Mutating a nanobody against a bacterial mannose-6-phosphate isomerase type II C-terminal domain-containing protein

The starting design was a 120-residue nanobody (VHH), modelled with its three binding loops against a site made mostly of β-strands on a bacterial mannose-6-phosphate isomerase type II C-terminal domain-containing protein. All structures and outcomes were computed, and none was confirmed by experiment.

Target sequence: MYHFTEERPWGGFENLLEADTHKVKRLVVKPGQRLSYQLHRKRQEHWFIVSGNGIATIDDKEISIQQGDTLDVAIEQKHRIANTGDEDLIFIEVQIGTYFGEDDIERLSDDYQRA

Starting nanobody sequence: QVQLQESGGGLVQAGGSLRLSCAASGSVDSNFRRDWDRQAPGKQRELVATIGALGVTNYADSVKGRFTISRDNAKNTVYLQMNSLKPEDTAVYYCNARRIGLRNKIDEYWGQGTQVTVSS

Here is the predicted structure of the unmutated complex.
Amino acid sequence: MYHFTEERPWGGFENLLEADTHKVKRLVVKPGQRLSYQLHRKRQEHWFIVSGNGIATIDDKEISIQQGDTLDVAIEQKHRIANTGDEDLIFIEVQIGTYFGEDDIERLSDDYQRA
Amino acid sequence: QVQLQESGGGLVQAGGSLRLSCAASGSVDSNFRRDWDRQAPGKQRELVATIGALGVTNYADSVKGRFTISRDNAKNTVYLQMNSLKPEDTAVYYCNARRIGLRNKIDEYWGQGTQVTVSS
């Protein structure tokens, strides 16, 4: 059982650390679910895959990911993570930038019609 | 060892239809992009259709509206439905499976090919 700061249609996340210059989250993506294809204008993201497997889409390129993998997402870079496995996909996200509000998001497509 | 096996090719009259299948071994998981390519005699191999791990499809201009790629992950099989066939569709059709990981790791497999012949 995971502690979520916020639930999302695809799973949820917990805020682990929040500071002026960085923010750290643990995200849990349920099997078969995926985040929106999105970008952020004021932050970059660094992902560490803790468990599970799936597909990261970075600027329209699909990259297979698994436990132990790391990815970097630049400011304004299009990105999505999808859980194509049978277990929860869990990753740590470190955000670096000038603003970390959840409203800094531009959704390009979304399974849950939030775009 | 054969990782991809095409089937469904053959002789068909112009205007007809064929459905190609590409069954994959367990080494080719659902995170692979699956493609159909074709090669006519004396021509370069060309990409016909792609379907990504997340279901995004793309088609060559020459086949749009006539060909449909689909995948069935439970059967580890990809299909190419070819409608309104023309003599210029005559070629050996190859399936391909490709997975890109980190550090430019690429896993790629090709099938042996299946002949499609469209008579006028």

Residues are numbered sequentially along each chain, not by an antibody scheme. In CDR1, Asn31 lay against the target's Ile55 and hydrogen-bonded to its Thr84. In CDR2, Ala53 and Leu54 also met Ile55 and made backbone hydrogen bonds to the target's Glu62, with Leu54 reaching its Ala82 as well. In CDR3, Arg99 rested on the target's Ser64, Ile100 paired with that serine backbone to backbone, and Leu102 covered the target's Ile63, Asp69 and Leu71. Each round introduced mutations into the parent, meaning the best nanobody up to that point, and was judged against it.

Round 1 tested G52M in CDR2, where the glycine only grazed the target's Glu62. The interface was predicted to become stronger, and the mutation was kept. Met52 packed against Glu62 and the neighbouring Leu54 began to do so too, although Ala53 lost its contact with the target's Ile55. The flexible methionine probably supplied a surface for the aliphatic stem of the glutamate, which glycine could not offer.

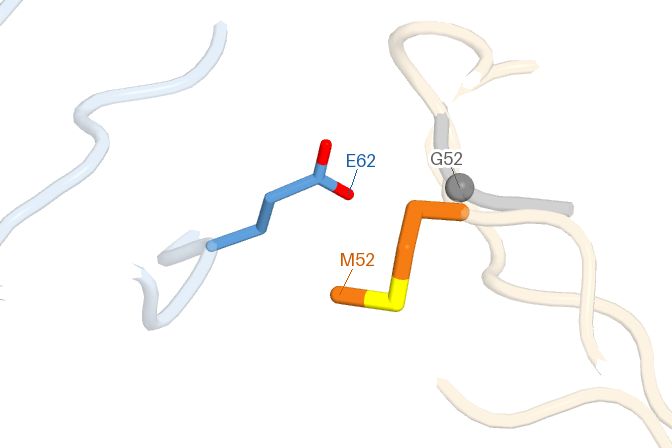
G52M beside the target's Glu62, with the old side chain in gray, the new one in orange and target residues in blue. Throughout, dashed lines are the polar contacts of just the one model drawn; the text counts only contacts that most of the models share.

Round 2 introduced N104G at a CDR3 asparagine that had no stable contact with the target. The variant was predicted to perform far worse than the parent and was dropped. It could not be placed on the target with confidence. No lost contact accounted for this, though glycine may have altered the conformations open to this version of the loop.

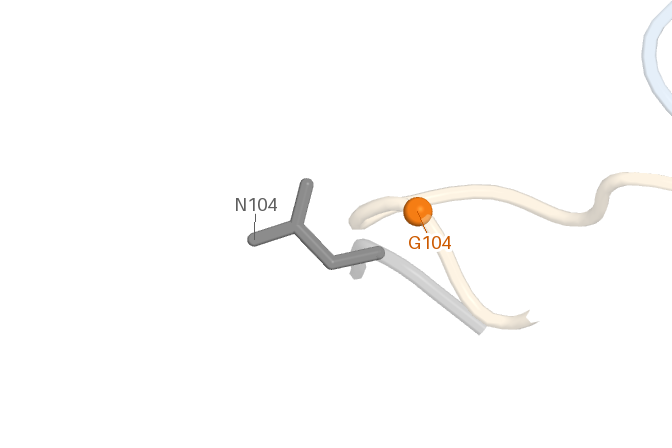
N104G, with no target residue near enough to be drawn.

In round 3, N31D changed the CDR1 residue that touched the target's Ile55 and hydrogen-bonded to its Thr84. Predicted binding fell sharply, and no reliable binding mode emerged. Aspartate has nearly the shape of asparagine, but it is charged and lacks the amide's hydrogen-bond donor. Either difference could have been costly between a threonine and a nonpolar isoleucine. Asn31 was retained.

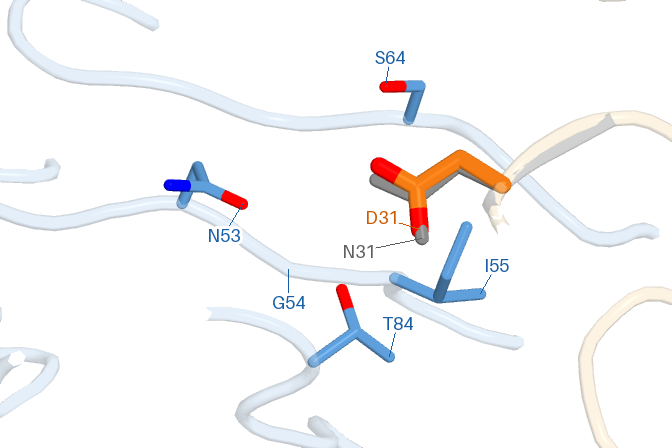
N31D overlaid on the parent's pose, near the target's Ile55, Ser64 and Thr84.

Round 4 examined R103G, removing a CDR3 arginine that made no persistent contact in the parent. The modelled interface became much weaker, with no well-defined position for the nanobody, and the arginine stayed. The parent's contacts did not explain the loss. The target's Asp69 was nearby, however, so a loose electrostatic attraction may have been removed.

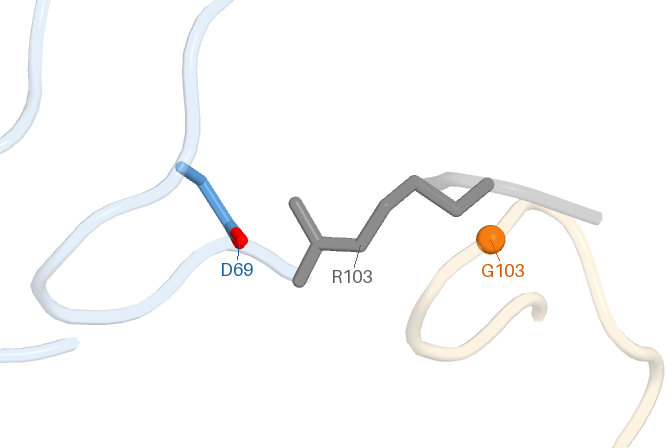
R103G overlaid on the parent's pose, near the target's Asp69.

Round 5 tested L102D at the leucine covering the target's Ile63, Asp69 and Leu71. In the predictions this variant did far worse than the parent and was discarded. Its placement on the target was uncertain. A carboxylate here would have faced two hydrophobic side chains and another acid, so the likely penalties were desolvation and charge repulsion.

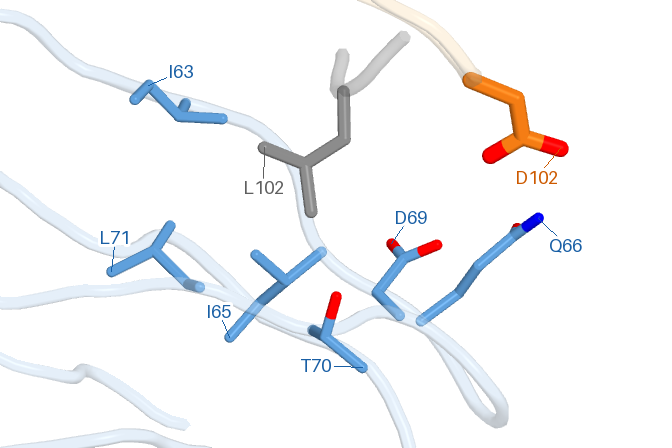
L102D overlaid on the parent's pose, among target residues including Ile63, Asp69 and Leu71.

Round 6 combined A53I/R99F. Ala53 had hydrogen-bonded through its backbone to the target's Glu62, and Arg99 had lain against the target's Ser64. The computed effect on binding was steeply downward, and neither mutation was kept. No dependable complex was obtained. A β-branched isoleucine might have crowded CDR2, and phenylalanine lacked the polar groups that suit a serine neighbour, but the two effects could not be separated.

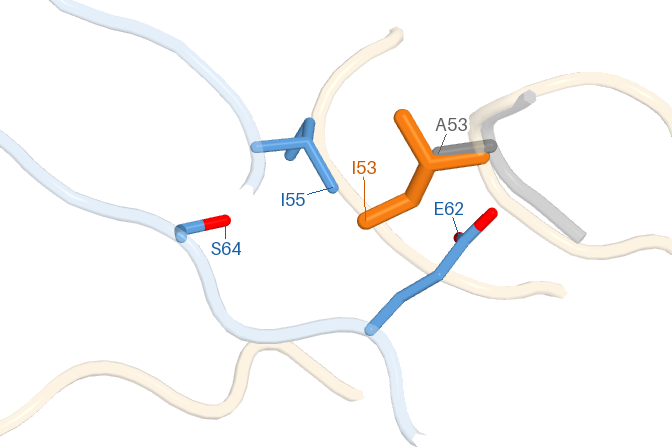
A53I with the target's Ile55, Glu62 and Ser64.

Round 7 paired M52N/L54W in CDR2. Both original side chains packed on the target's Glu62, and Leu54 also met its Ile55 and Ala82 and made a backbone hydrogen bond to Glu62. The interface was predicted to weaken greatly, leaving the binding mode unresolved and the parent unchanged. Asparagine offered less nonpolar surface than methionine, while tryptophan may have been too large for the space that leucine filled. Either could have been responsible.

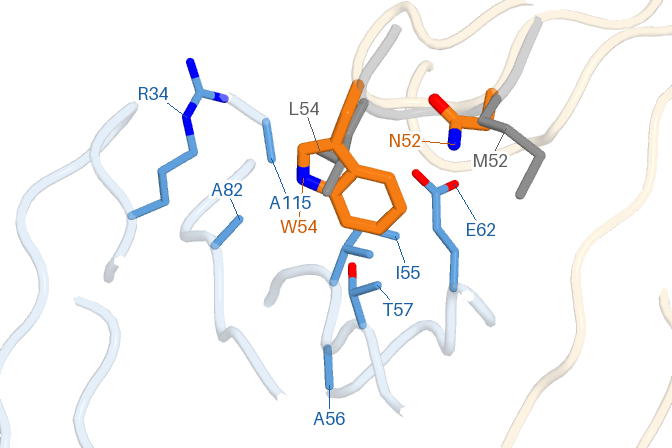
M52N/L54W overlaid on the parent's pose, near the target's Arg34, Ile55, Thr57, Glu62 and Ala82.

Round 8 returned to Arg103, still without a lasting target contact, with R103I. The variant's predicted performance was far below the parent's, and it was set aside. Its docking was again uncertain. A bulky hydrophobic residue served no better than glycine, suggesting that the position needed something more specific than a side chain to fill it.

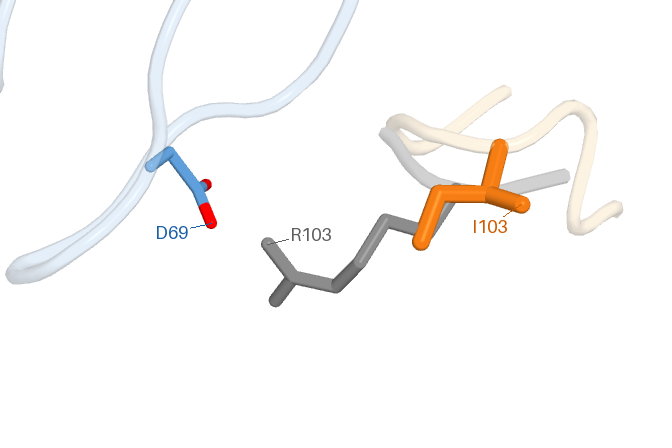
R103I near the target's Asp69.

In round 9, A53G removed the methyl group from the residue whose backbone bonded to the target's Glu62. Predicted binding dropped steeply, no convincing pose was found, and the alanine was retained. Glycine can make the same backbone bond, so the contacts alone did not explain the result. Alanine may have helped hold CDR2 in the shape that presented this bond.

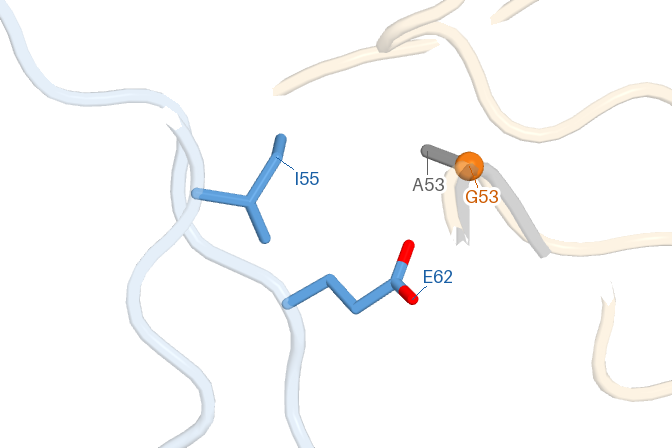
A53G overlaid on the parent's pose, beside the target's Ile55 and Glu62.

Round 10 tested R103T, placing a small polar residue where the arginine had shown no consistent contact. The modelled interface was much weaker, the nanobody had no secure placement, and the mutation was rejected. Glycine, isoleucine and threonine differ in size and polarity, but all lack arginine's reach and positive charge. Those properties plausibly mattered near the target's Asp69.

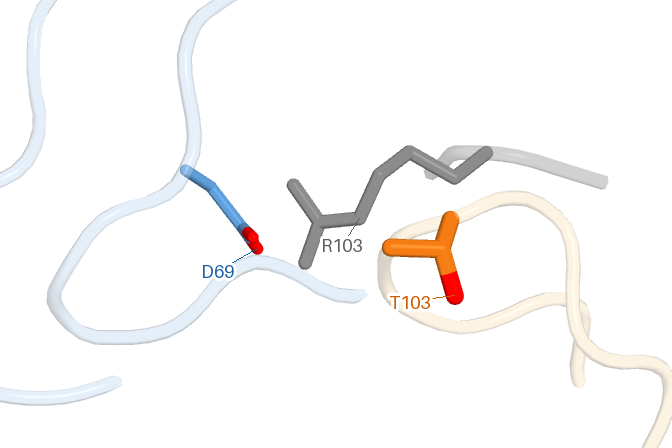
R103T overlaid on the parent's pose, near the target's Asp69.

Round 11 combined G101Y/L102A in CDR3. Gly101 had only brushed the target's Ile63 and Ser64, while Leu102 had packed on its Ile63, Asp69 and Leu71. The variant was predicted to perform far better than the parent and replaced it. Tyr101 lay against Ser64. Ala102 gave up the contacts with Ile63 and Leu71, kept that with Asp69, and formed a backbone-to-backbone hydrogen bond with Ser64. Arg99 gained a hydrogen bond to the same serine.

Moving bulk from position 102 to 101 may have let the loop settle more closely along the target strand, with backbone pairing making up for the lost hydrophobic packing. Neither mutation was tested alone, so the gain belonged to the pair.

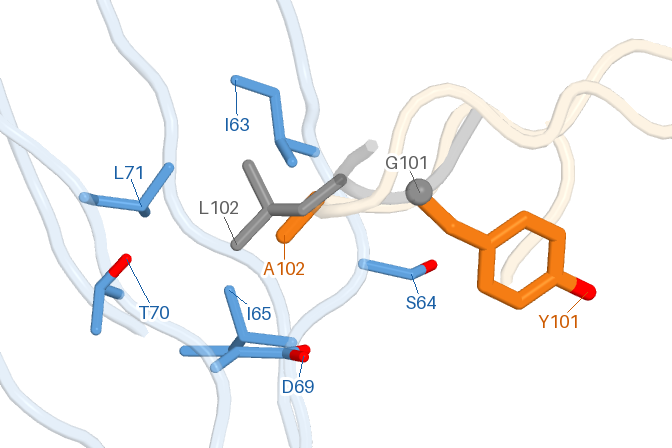
G101Y/L102A with the target's Ile63, Ser64, Asp69 and Leu71.

Round 12 introduced M52Y/R99S. Met52 had packed on the target's Glu62, and Arg99 now both touched and hydrogen-bonded to its Ser64. The predicted direction was strongly downward, and the pair was dropped. No trustworthy arrangement of the complex was found. Serine was probably too short to reproduce the arginine's contacts, and a rigid tyrosine may have fitted less well than methionine, although their shares of the loss were unknown.

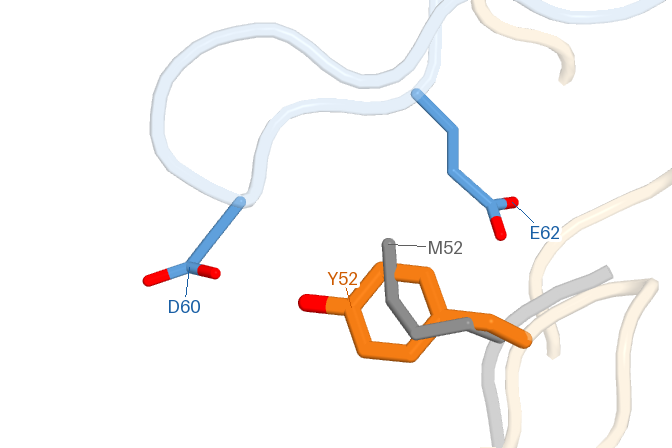
M52Y overlaid on the parent's pose, near the target's Asp60 and Glu62.

Round 13 repeated N104G, now in the parent carrying Tyr101 and Ala102, where Asn104 still had no stable target contact. This time the interface was predicted to become stronger, and the mutation was carried forward. Gly104 made no regular contact either, so the effect was presumably indirect. Glycine permits backbone angles unfavourable to other residues, which may have suited the remodelled CDR3 but not the loop of round 2. The same mutation thus had opposite effects depending on its neighbours.

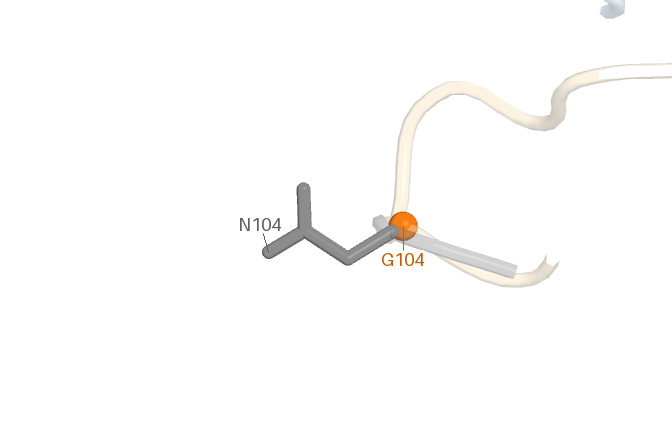
N104G in the loop carrying Tyr101 and Ala102, with no target residue close enough to be drawn.

Round 14 tested M52Y/L54D. Met52 had rested on the target's Glu62. Leu54 had packed on the target's Ile55, Glu62 and Ala82, and in this parent its backbone hydrogen-bonded to both Arg34 and Glu62 of the target. The variant was computed to do far worse than the parent and was not kept. Tyr52 still packed on Glu62. Asp54 formed salt bridges with the target's Arg34 and Arg80 and kept the backbone bond to Glu62, but it lost the leucine's packing and the backbone bond to Arg34, and it brought a negative charge close to Glu62. The salt bridges apparently did not offset these costs, though the tyrosine may also have contributed.

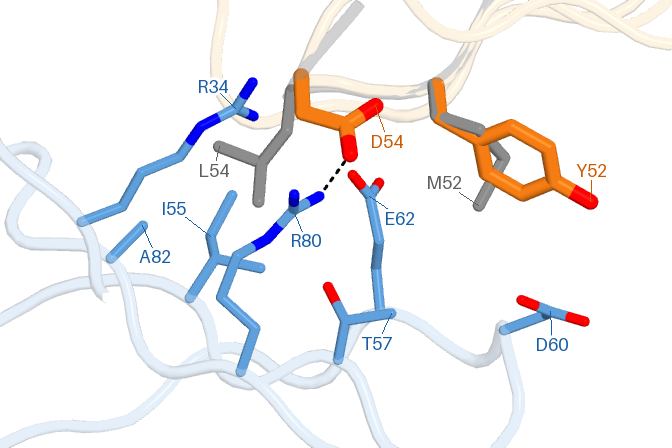
M52Y/L54D among target residues including Arg34, Ile55, Glu62, Arg80 and Ala82.

In round 15, I100T/A102D altered the residues that paired backbone to backbone with the target's Ser64, with Ala102 also touching its Asp69. Predicted binding declined sharply, no pose could be assigned with confidence, and both mutations were discarded. As in round 5, aspartate at 102 would have stood near Asp69, making repulsion a plausible cause. The effect of threonine at 100 was not isolated.

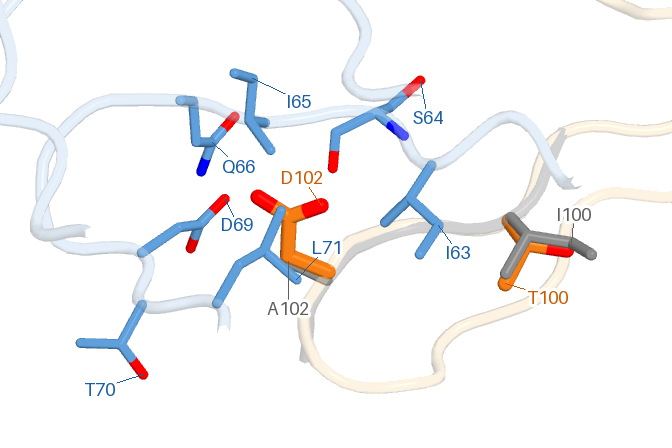
I100T/A102D overlaid on the parent's pose, near the target's Ile63, Ser64, Asp69 and Leu71.

Round 16 examined E108N at a CDR3 glutamate with no sustained target contact. The modelled interface became neither appreciably stronger nor weaker, so the parent stood. Asn108 also stayed clear of the target, consistent with a position whose charge mattered little to the interface.

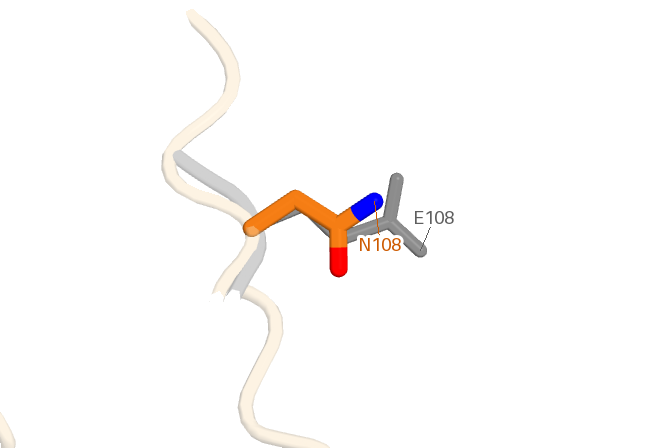
E108N, with no target residue within drawing range.

Round 17 reversed a charge with R98E, at another CDR3 residue that did not steadily engage the target. The variant was predicted to perform on par with the parent and was not adopted. Glu98 formed no lasting contact. The contrast with Arg103 suggested that positive charge mattered at particular places, such as near the target's Asp69, more than across the loop as a whole.

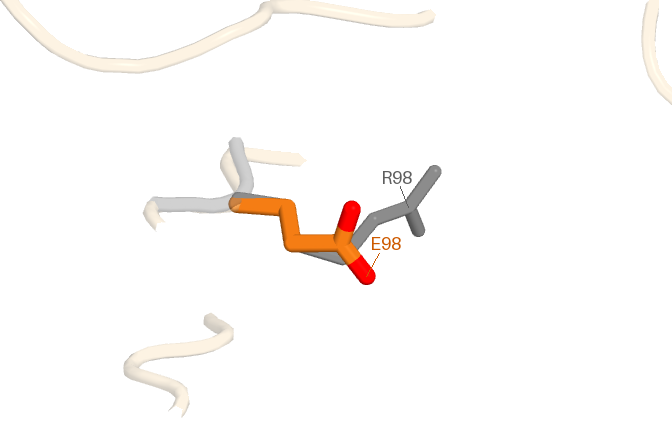
R98E, with no target residue near enough to be shown.

Round 18 tested A53L at the alanine whose backbone bonded to the target's Glu62. The computed change in binding was a large decrease, and the alanine stayed. Leu53 kept the backbone bond and gained packing on the target's Ile55, but the nanobody's Asn31 lost both its contact with Ile55 and its hydrogen bond to the target's Thr84. The larger side chain appeared to win its contact by displacing CDR1. Together with A53G, this pointed to a narrow size preference at position 53.

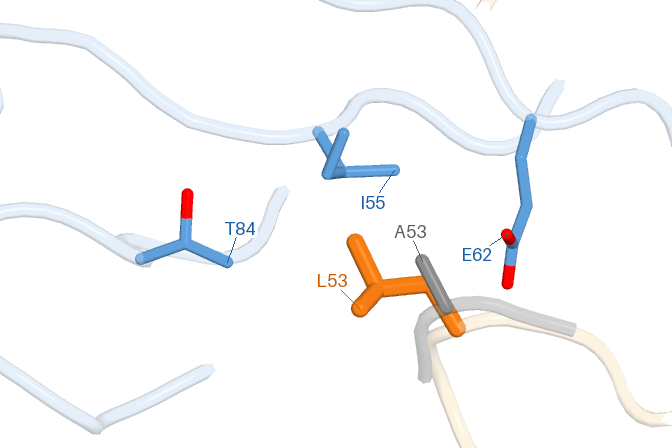
A53L with the target's Ile55, Glu62 and Thr84.

Round 19 combined L54F/A102G. Leu54 had packed on the target's Ile55, Glu62 and Ala82 and made backbone bonds to its Arg34 and Glu62, while Ala102 had paired with the target's Ser64 and touched its Asp69. The interface was predicted to become much weaker, and the pair was rejected. Phe54 still met Ile55 and Ala82 and kept the backbone bond to Glu62, but lost the packing on Glu62 and the bond to Arg34. Gly102 kept its pairing with Ser64 but no longer touched Asp69, and Asn31 lost its bond to the target's Thr84. The aromatic ring may have shifted CDR2 and CDR1, and glycine may have loosened CDR3, but neither could be singled out.

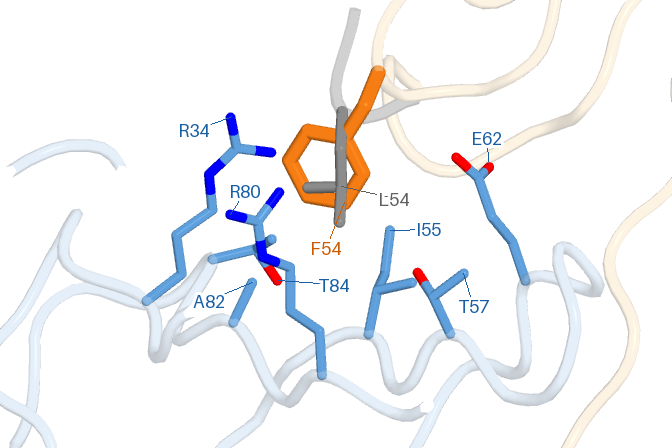
L54F among target residues including Arg34, Ile55, Glu62, Ala82 and Thr84.

The best design overall was the one from round 13, carrying G52M/G101Y/L102A/N104G. It was predicted to bind far better than the starting design, and its interface was modelled with confidence.

Final nanobody sequence: QVQLQESGGGLVQAGGSLRLSCAASGSVDSNFRRDWDRQAPGKQRELVATIMALGVTNYADSVKGRFTISRDNAKNTVYLQMNSLKPEDTAVYYCNARRIYARGKIDEYWGQGTQVTVSS

In this complex the nanobody's Arg103 formed a salt bridge with the target's Asp69 and a hydrogen bond to the backbone of its Gly68. These contacts had not been stable in the parent used for the Arg103 substitutions, but they fitted the inference drawn from those rounds.

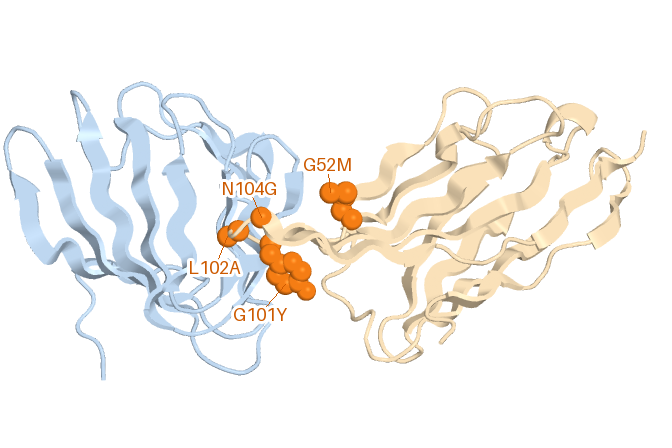
The whole final complex, with the target in pale blue, the nanobody in pale orange and the side chains that differ from the start as orange spheres.

For this target, the predictions favored a binder that made backbone hydrogen bonds to the strand carrying Glu62 and Ser64 and fitted its side chains closely on either side. At the target's Ile55, Ala82 and Thr84, they favored a neutral amide at binder position 31, alanine at 53 and leucine at 54, with a flexible methionine at 52 against the target's Glu62. Around the target's Ser64 and Asp69, they favored arginine at 99, backbone pairing from Ile100, tyrosine at 101 together with alanine at 102, and a long, positively charged arginine at 103. Glycine at 104 was favored only once Tyr101 and Ala102 were present, while positions 98 and 108 tolerated the changes tried.

The predictions disfavored aspartate at binder position 31 or 102, loss of Arg103, and either shrinking or enlarging Ala53. Variants with an acidic or aromatic residue at 54, or with Met52 or Arg99 replaced, also fared poorly, though each carried a second mutation. New salt bridges or hydrophobic contacts brought no predicted gain when they came at the expense of the existing fit of CDR1 and CDR2.